Target, cytochrome c556 from Thiotrichaceae: MKLSRILLTIALTSAVAFTATAHGDKKDKSPEGQAAKYRHNVFGMIGYHFGPMGDMIKGKSDYNKDTFSKNADALASLAVLAQNGFEVEGTVKGSRAKKKIWEEKDKFDAGIKMFADNTAALATQAKSGDMAAIKPAFLKVADDCKQCHKSYRAKKK

Starting design, a 68-residue minibinder: KKKKSVSDLTDSEFNVALDIIMYAGDDEDDAEELLKFIKNPKQRKIIEKFLNDDDFDELIDELASLFQ

In silico complex, binder last:
Amino acid sequence: MKLSRILLTIALTSAVAFTATAHGDKKDKSPEGQAAKYRHNVFGMIGYHFGPMGDMIKGKSDYNKDTFSKNADALASLAVLAQNGFEVEGTVKGSRAKKKIWEEKDKFDAGIKMFADNTAALATQAKSGDMAAIKPAFLKVADDCKQCHKSYRAKKK
Amino acid sequence: KKKKSVSDLTDSEFNVALDIIMYAGDDEDDAEELLKFIKNPKQRKIIEKFLNDDDFDELIDELASLFQ
Repeated sequence: MKLSRILLTIALTSAVAFTATAHGDKKDKSPEGQAAKYRHNVFGMIGYHFGPMGDMIKGKSDYNKDTFSKNADALASLAVLAQNGFEVEGTVKGSRAKKKIWEEKDKFDAGIKMFADNTAALATQAKSGDMAAIKPAFLKVADDCKQCHKSYRAKKK
Repeated sequence: KKKKSVSDLTDSEFNVALDIIMYAGDDEDDAEELLKFIKNPKQRKIIEKFLNDDDFDELIDELASLFQ
């Protein structure tokens, strides 16, 4: 009931985002290594835009329509670009991408397209400024992140 | 029987759902850490289902029950 019981989760979410910048993909100039670096960077940028939007939605920071909408537009663009990082088959040392991505590539592609579609829908709702429409759209994008990470991202060590 | 939707959640229920999803989406190890702070067995079981289920829409009614 109280937000204090969940306060710790918000802080952990921010800290985890920074630890994801570890240098697992540096030095590898192979196509697989470059793709892994691309994925690391694009999802880092996605997190950079997504986190502040969540803070505004939850009342952790003041809501600003222009700022929220600019982040939503960037997020939608980055979601489309994220697909490029999985065109080269395979994973490398330091990458958290599971081999399962390419074993069921059609299902993975459908999921990442859904993420792109849902971020586009969120960007549309963000321009309205209607929180009753924005909140469900944002939650749906957040759920896309969870589902994809649960299925295709290796646990951190 | 009326299916609840995200729009039926109170602000508090929505924020809890969003926190759980964002926490789990950011790192699944941190989702297990979140569960350590939920001591009510009924609430814990509902949230575990929510974290492990592919379709949170089916769990909205159960999630809403956490705050009744």

The target's mostly helical site has a nonpolar patch (Phe50, Ile57, Phe138, Leu139) alongside Asp143 and many lysines and arginines. The binder faces it chiefly with helix 1. All structures and binding effects here are computed estimates, still to be confirmed by experiment. Each mutant is made from and compared with the reference, the best design so far.

## Mutant 1: A17V and Y23I

In binder helix 1, Ala17 grazes target Leu139, and Tyr23 has no stable contact. Would you expect A17V with Y23I to help engagement?

Result: No, predicted engagement seems unaffected, and the reference stands. Val17 rests against Leu139, while Ile23 finds no partner. Contacts gained and lost elsewhere bring no net advantage.

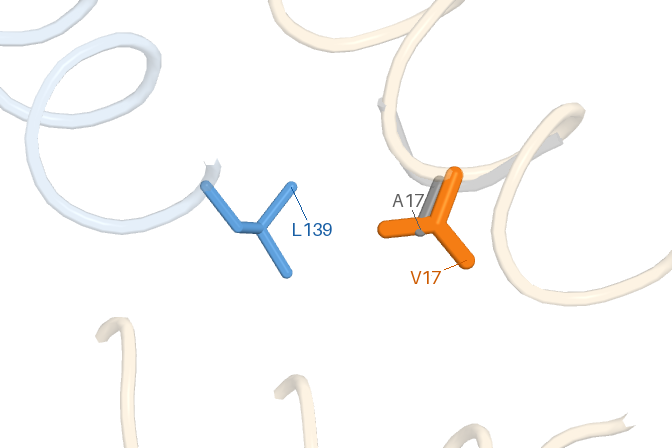
A17V beside target Leu139, with the old side chain gray, the new one orange and the target blue. Each close-up shows one of several predicted models, with close polar atoms joined by dashes; a bond that most other predictions lack is treated as absent in the text.

## Mutant 2: E32A

Glu32, in binder helix 2, forms a salt bridge with target Lys155. Does E32A raise binding?

Result: It doesn't; predicted binding is flat, so Glu32 stays. The bridge disappears and the binder shifts, suggesting that this charge pair is dispensable.

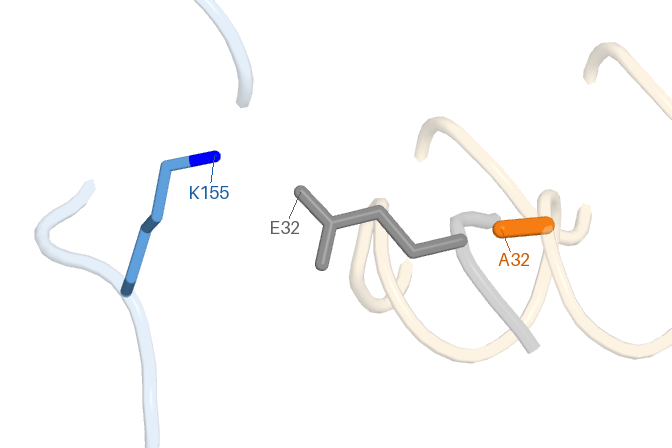
E32A beside target Lys155.

## Mutant 3: N15R

Asn15, in binder helix 1, lies against target Lys58. Can you tell whether N15R improves or worsens binding?

Result: It worsens predicted binding and is dropped. The binder cannot be placed reliably; arginine's positive charge may repel Lys58.

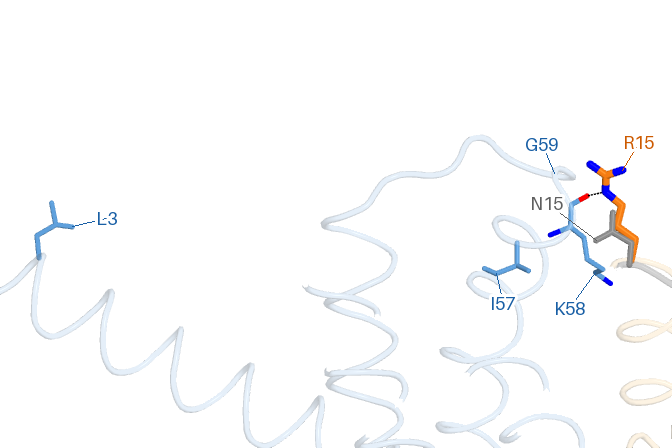
N15R with target Leu3, Ile57, Lys58 and Gly59.

## Mutant 4: Y23F

Binder Tyr23 has no regular partner on the target. Would you expect Y23F to help engagement?

Result: No, modelled engagement is about the same, and tyrosine stays. Phe23 also lacks a lasting contact, so the hydroxyl seems to matter little.

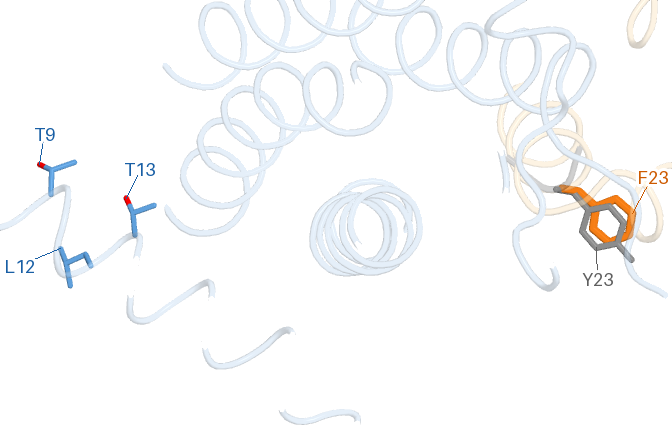
Y23F with target Thr9, Leu12 and Thr13.

## Mutant 5: F50Y

The binder's own Phe50, in helix 3, makes a backbone hydrogen bond to target Lys146. Does F50Y raise binding?

Result: It does in the prediction, and this becomes the reference. Tyr50 hydrogen-bonds to target Asp143 and leans on Lys146, which binder Ile21 releases as the pose shifts. The added hydroxyl probably helps by giving the carboxylate a donor that phenylalanine's ring lacks.

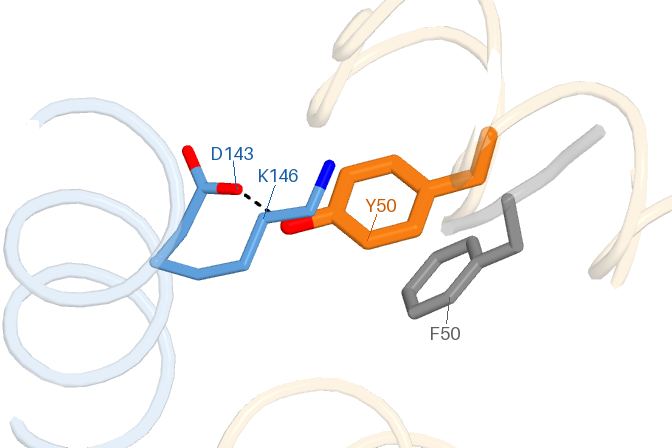
F50Y with target Asp143 and Lys146.

## Mutant 6: I21Y

Ile21, in binder helix 1, nestles among target Leu139, Ala142 and Asp143. Does I21Y improve or worsen binding?

Result: It greatly worsens predicted binding, so Ile21 stays. No dependable bound arrangement emerges. Tyrosine's long ring is probably too large for this space.

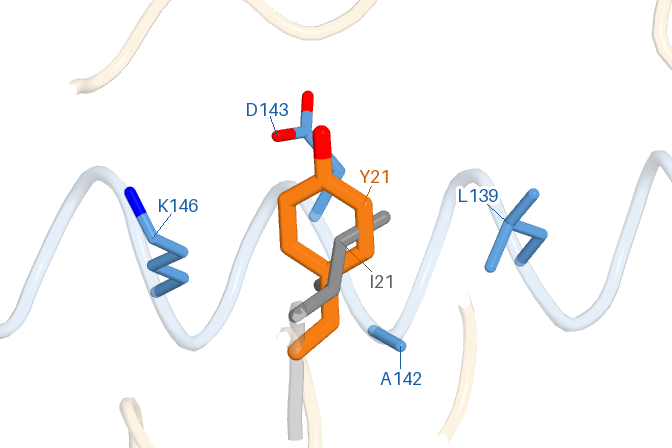
I21Y with target Leu139, Ala142, Asp143 and Lys146.

## Mutant 7: F14Y

Phe14, in binder helix 1, sits against target Ile57, Lys135 and Leu139. Would you expect F14Y to help engagement?

Result: Yes, it is predicted to help, and it joins the reference. Tyr14 keeps those contacts and adds a hydrogen bond to the Lys135 backbone. The likely benefit is a polar anchor at no cost in packing.

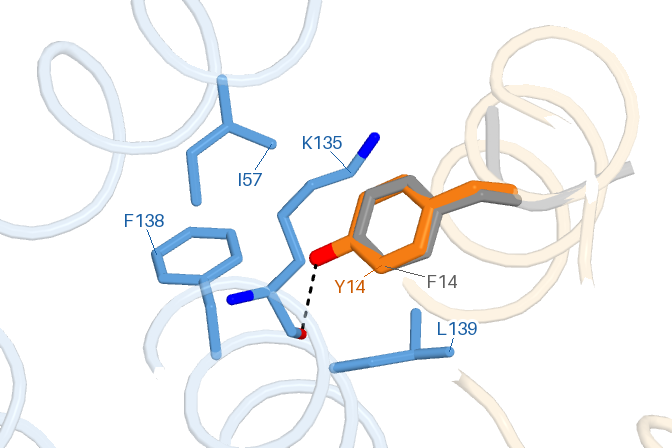
F14Y with target Ile57, Lys135, Phe138 and Leu139.

## Mutant 8: D11E

Asp11, in binder helix 1, forms a salt bridge with target Lys135. Does D11E raise binding?

Result: It doesn't; computed binding is level, and Asp11 remains. The longer glutamate only brushes Lys135, suggesting that a close bridge here adds little.

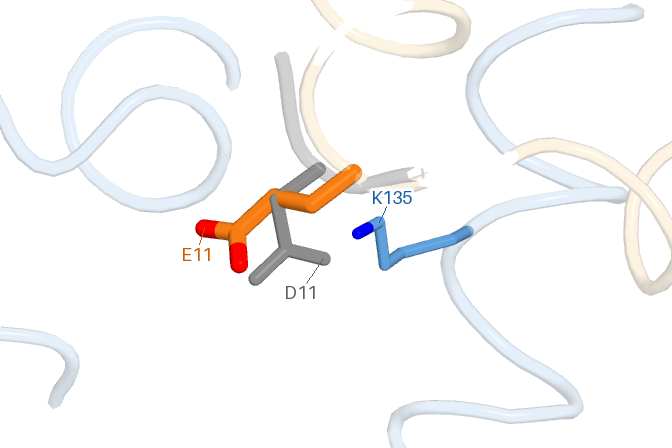
D11E beside target Lys135.

## Mutant 9: M22K and D54E

Met22, in binder helix 1, touches target Phe50. In the reference, binder loop residue Asp54 forms salt bridges with target Lys146 and Lys150 and a backbone hydrogen bond to Gln147. Can you tell whether M22K with D54E improves or worsens binding?

Result: The pair sharply worsens predicted binding and is discarded. The binder's placement becomes uncertain. Lysine may suit the nonpolar patch poorly, or glutamate may overreach the bridges; their effects cannot be separated.

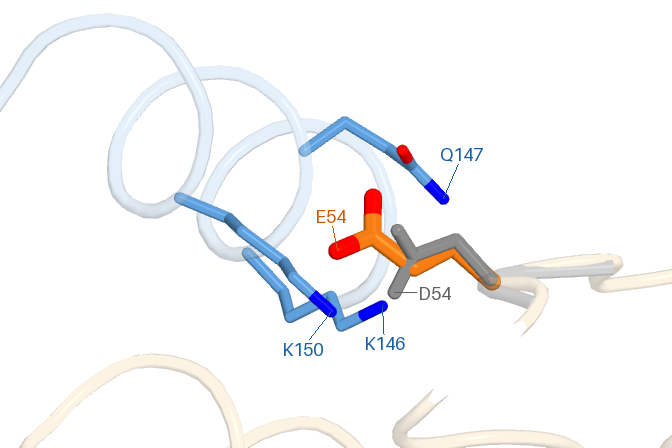
D54E, laid onto the earlier design's pose, with target Lys146, Gln147 and Lys150.

## Mutant 10: S7A and F56Y

Binder loop residue Ser7 has no stable contact, while Phe56, in helix 4, lies against target Leu139, Lys140 and Asp143. Would you expect S7A with F56Y to help engagement?

Result: Yes, the pair is predicted to help, and both enter the reference. Ala7 remains unengaged and Tyr56 keeps the same partners, so contacts do not explain the gain. A hydroxyl may suit the charged surroundings, but neither replacement can be credited alone.

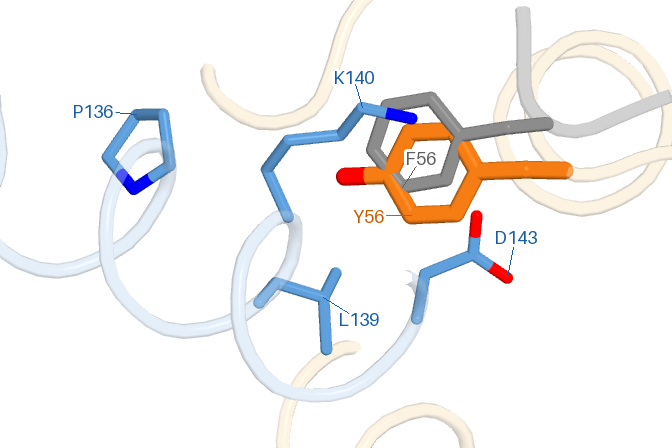
F56Y with target Pro136, Leu139, Lys140 and Asp143.

## Mutant 11: A17L

Binder Ala17 now rests on target Leu139. Does A17L raise binding?

Result: It doesn't; predicted binding falls steeply, so alanine stays. Leu17 still meets Leu139, but the binder shifts. Despite some new contacts, its Asp54 loses the bridge to target Lys146 and the bond to Gln147. Leucine may wedge the surfaces out of register where the smaller valine seemed tolerated.

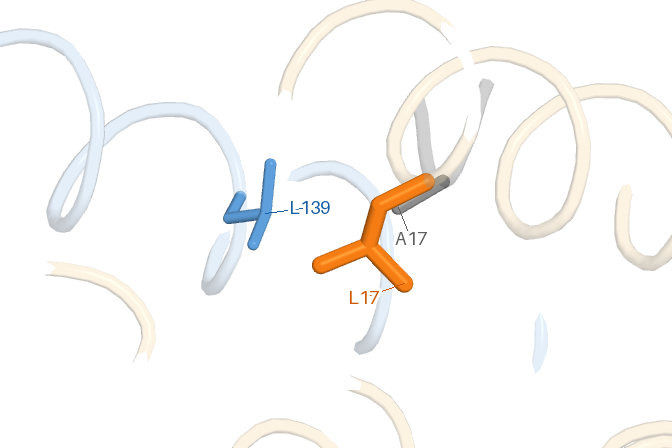
A17L beside target Leu139.

## Mutant 12: S5T and I60E

Binder loop residue Ser5 has no lasting contact, and Ile60, in helix 4, skims target Leu139. Does S5T with I60E improve or worsen binding?

Result: Computed binding is much worse, and neither is kept. Thr5 stays unengaged, Glu60 grazes target Lys140, and binder Ala17 leaves Leu139. A charge may disturb the nonpolar packing here, though S5T could contribute.

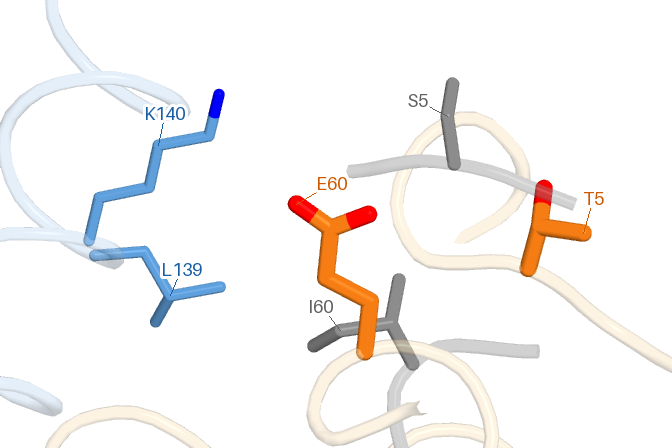
I60E and S5T with target Leu139 and Lys140.

## Mutant 13: D26N and D54Y

Asp26, ending binder helix 1, makes a backbone hydrogen bond to target Arg153; binder Asp54 bridges target Lys146 and Lys150. Would you expect D26N with D54Y to help engagement?

Result: No, the pair is expected to hinder it and is dropped. Asn26 only brushes Arg153. Tyr54 touches both lysines and hydrogen-bonds to Lys150, but the salt bridges are gone. Removing two negative charges near this basic surface is a plausible cause.

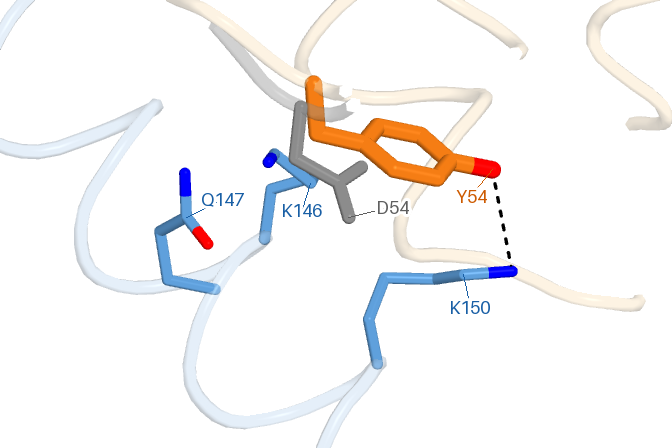
D54Y with target Lys146, Gln147 and Lys150.

## Mutant 14: E28Q and D54P

Glu28, in binder helix 2, forms salt bridges with target Lys150 and Lys155, as binder Asp54 does with Lys146 and Lys150. Does E28Q with D54P raise binding?

Result: It doesn't; it lowers predicted binding, and both acids stay. Gln28 hydrogen-bonds to Lys146, and Pro54 lies against target Lys146, Gln147 and Lys150. Neutral contacts apparently cannot replace the charge pairs, though proline might also strain the loop.

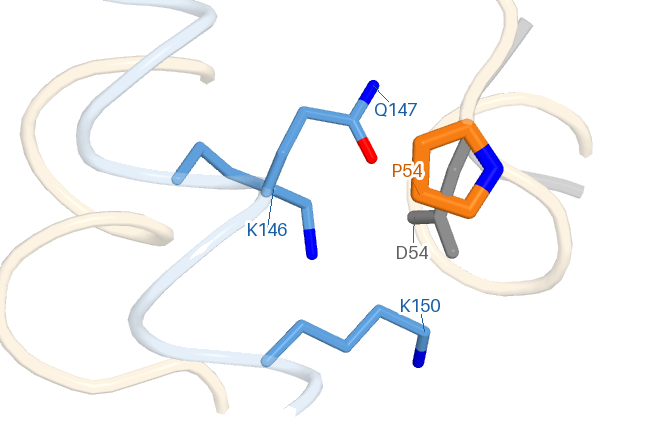
D54P with target Lys146, Gln147 and Lys150.

## Mutant 15: I46L

Ile46, in binder helix 3, makes no persistent target contact. Can you tell whether I46L improves or worsens binding?

Result: It severely worsens modelled binding and is set aside. Leu46 has no target partner either, so contacts offer no explanation. Altered branching might disturb the binder's own fold.

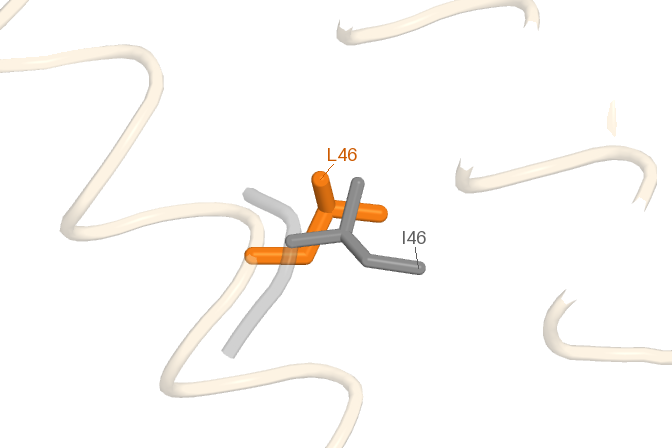
I46L, with no target residue near enough to draw.

## Mutant 16: Y50E and N52Q

In binder helix 3, Tyr50 hydrogen-bonds to target Asp143 and leans on Lys146, while Asn52 grazes target Lys150. Would you expect Y50E with N52Q to help engagement?

Result: No, predicted engagement suffers greatly, and the reference stands. Glu50 has no stable partner, Gln52 still grazes Lys150, and binder Asp54 loses its bridge to Lys146. Losing the ring and putting an acid near Asp143 is the likelier cause, though not tested alone.

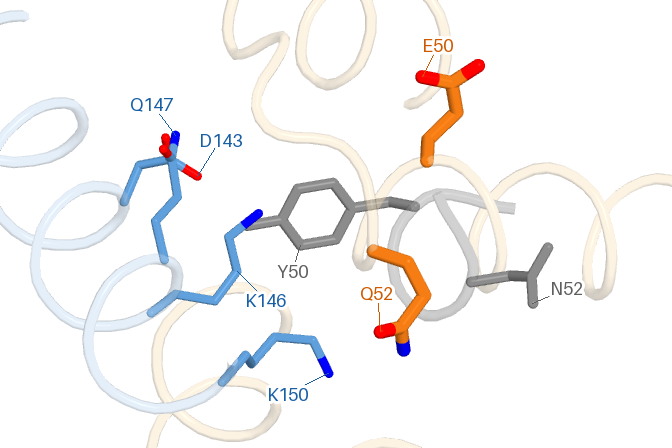
Y50E and N52Q with target Asp143, Lys146, Gln147 and Lys150.

## Mutant 17: K4F

Lys4, in the binder's opening loop, has no steady partner on the target. Does K4F raise binding?

Result: It doesn't; predicted binding drops sharply, so lysine stays. No reliable pose is found, and the original contacts do not say why. An exposed aromatic ring might favor competing arrangements.

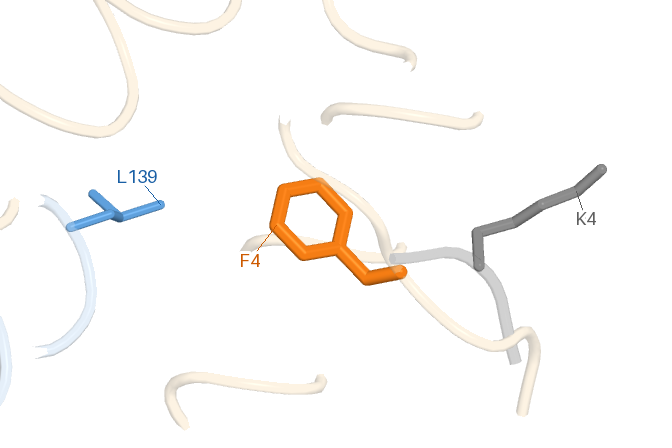
K4F with target Leu139.

## What this target wants

The best design carries S7A, F14Y, F50Y and F56Y, and is predicted to bind far better than the start.

Its sequence: KKKKSVADLTDSEYNVALDIIMYAGDDEDDAEELLKFIKNPKQRKIIEKYLNDDDYDELIDELASLFQ

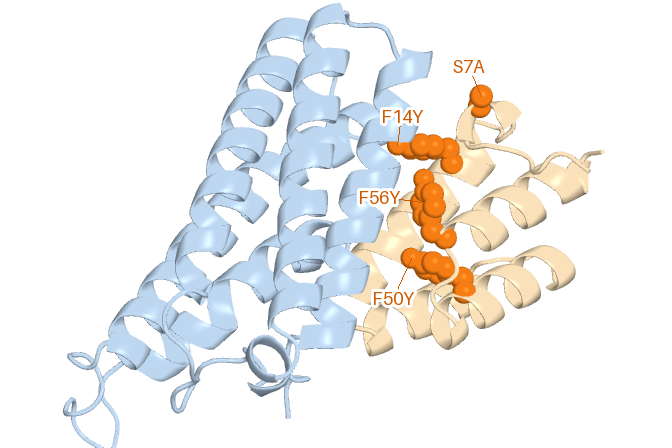
The final complex, with the target pale blue, the binder pale orange and side chains that differ from the start as orange spheres.

The predictions favor a snug, largely nonpolar face on binder helix 1, where Tyr14, Ala17, Leu18, Ile21 and Met22 cover the target patch around Leu139 and Phe50. They favor a small side chain at binder position 17 and isoleucine over tyrosine at 21.

Tyrosine is favored where a ring already fits and its hydroxyl finds an acceptor: binder Tyr14 reaches the target's Lys135 backbone, and Tyr50 reaches target Asp143. Binder Tyr56 is supported only together with Ala7. Acids facing the target's lysines also appear useful, especially binder Asp54 and perhaps Glu28, although that evidence comes from paired replacements. The bridges from binder positions 11 and 32 seem optional.

The predictions argue against bulk at binder positions 17 and 21, arginine at 15 and, less certainly, charges at 22, 50 and 60. They also favor keeping binder Lys4 and Ile46, since even a residue without a target contact can be costly to replace.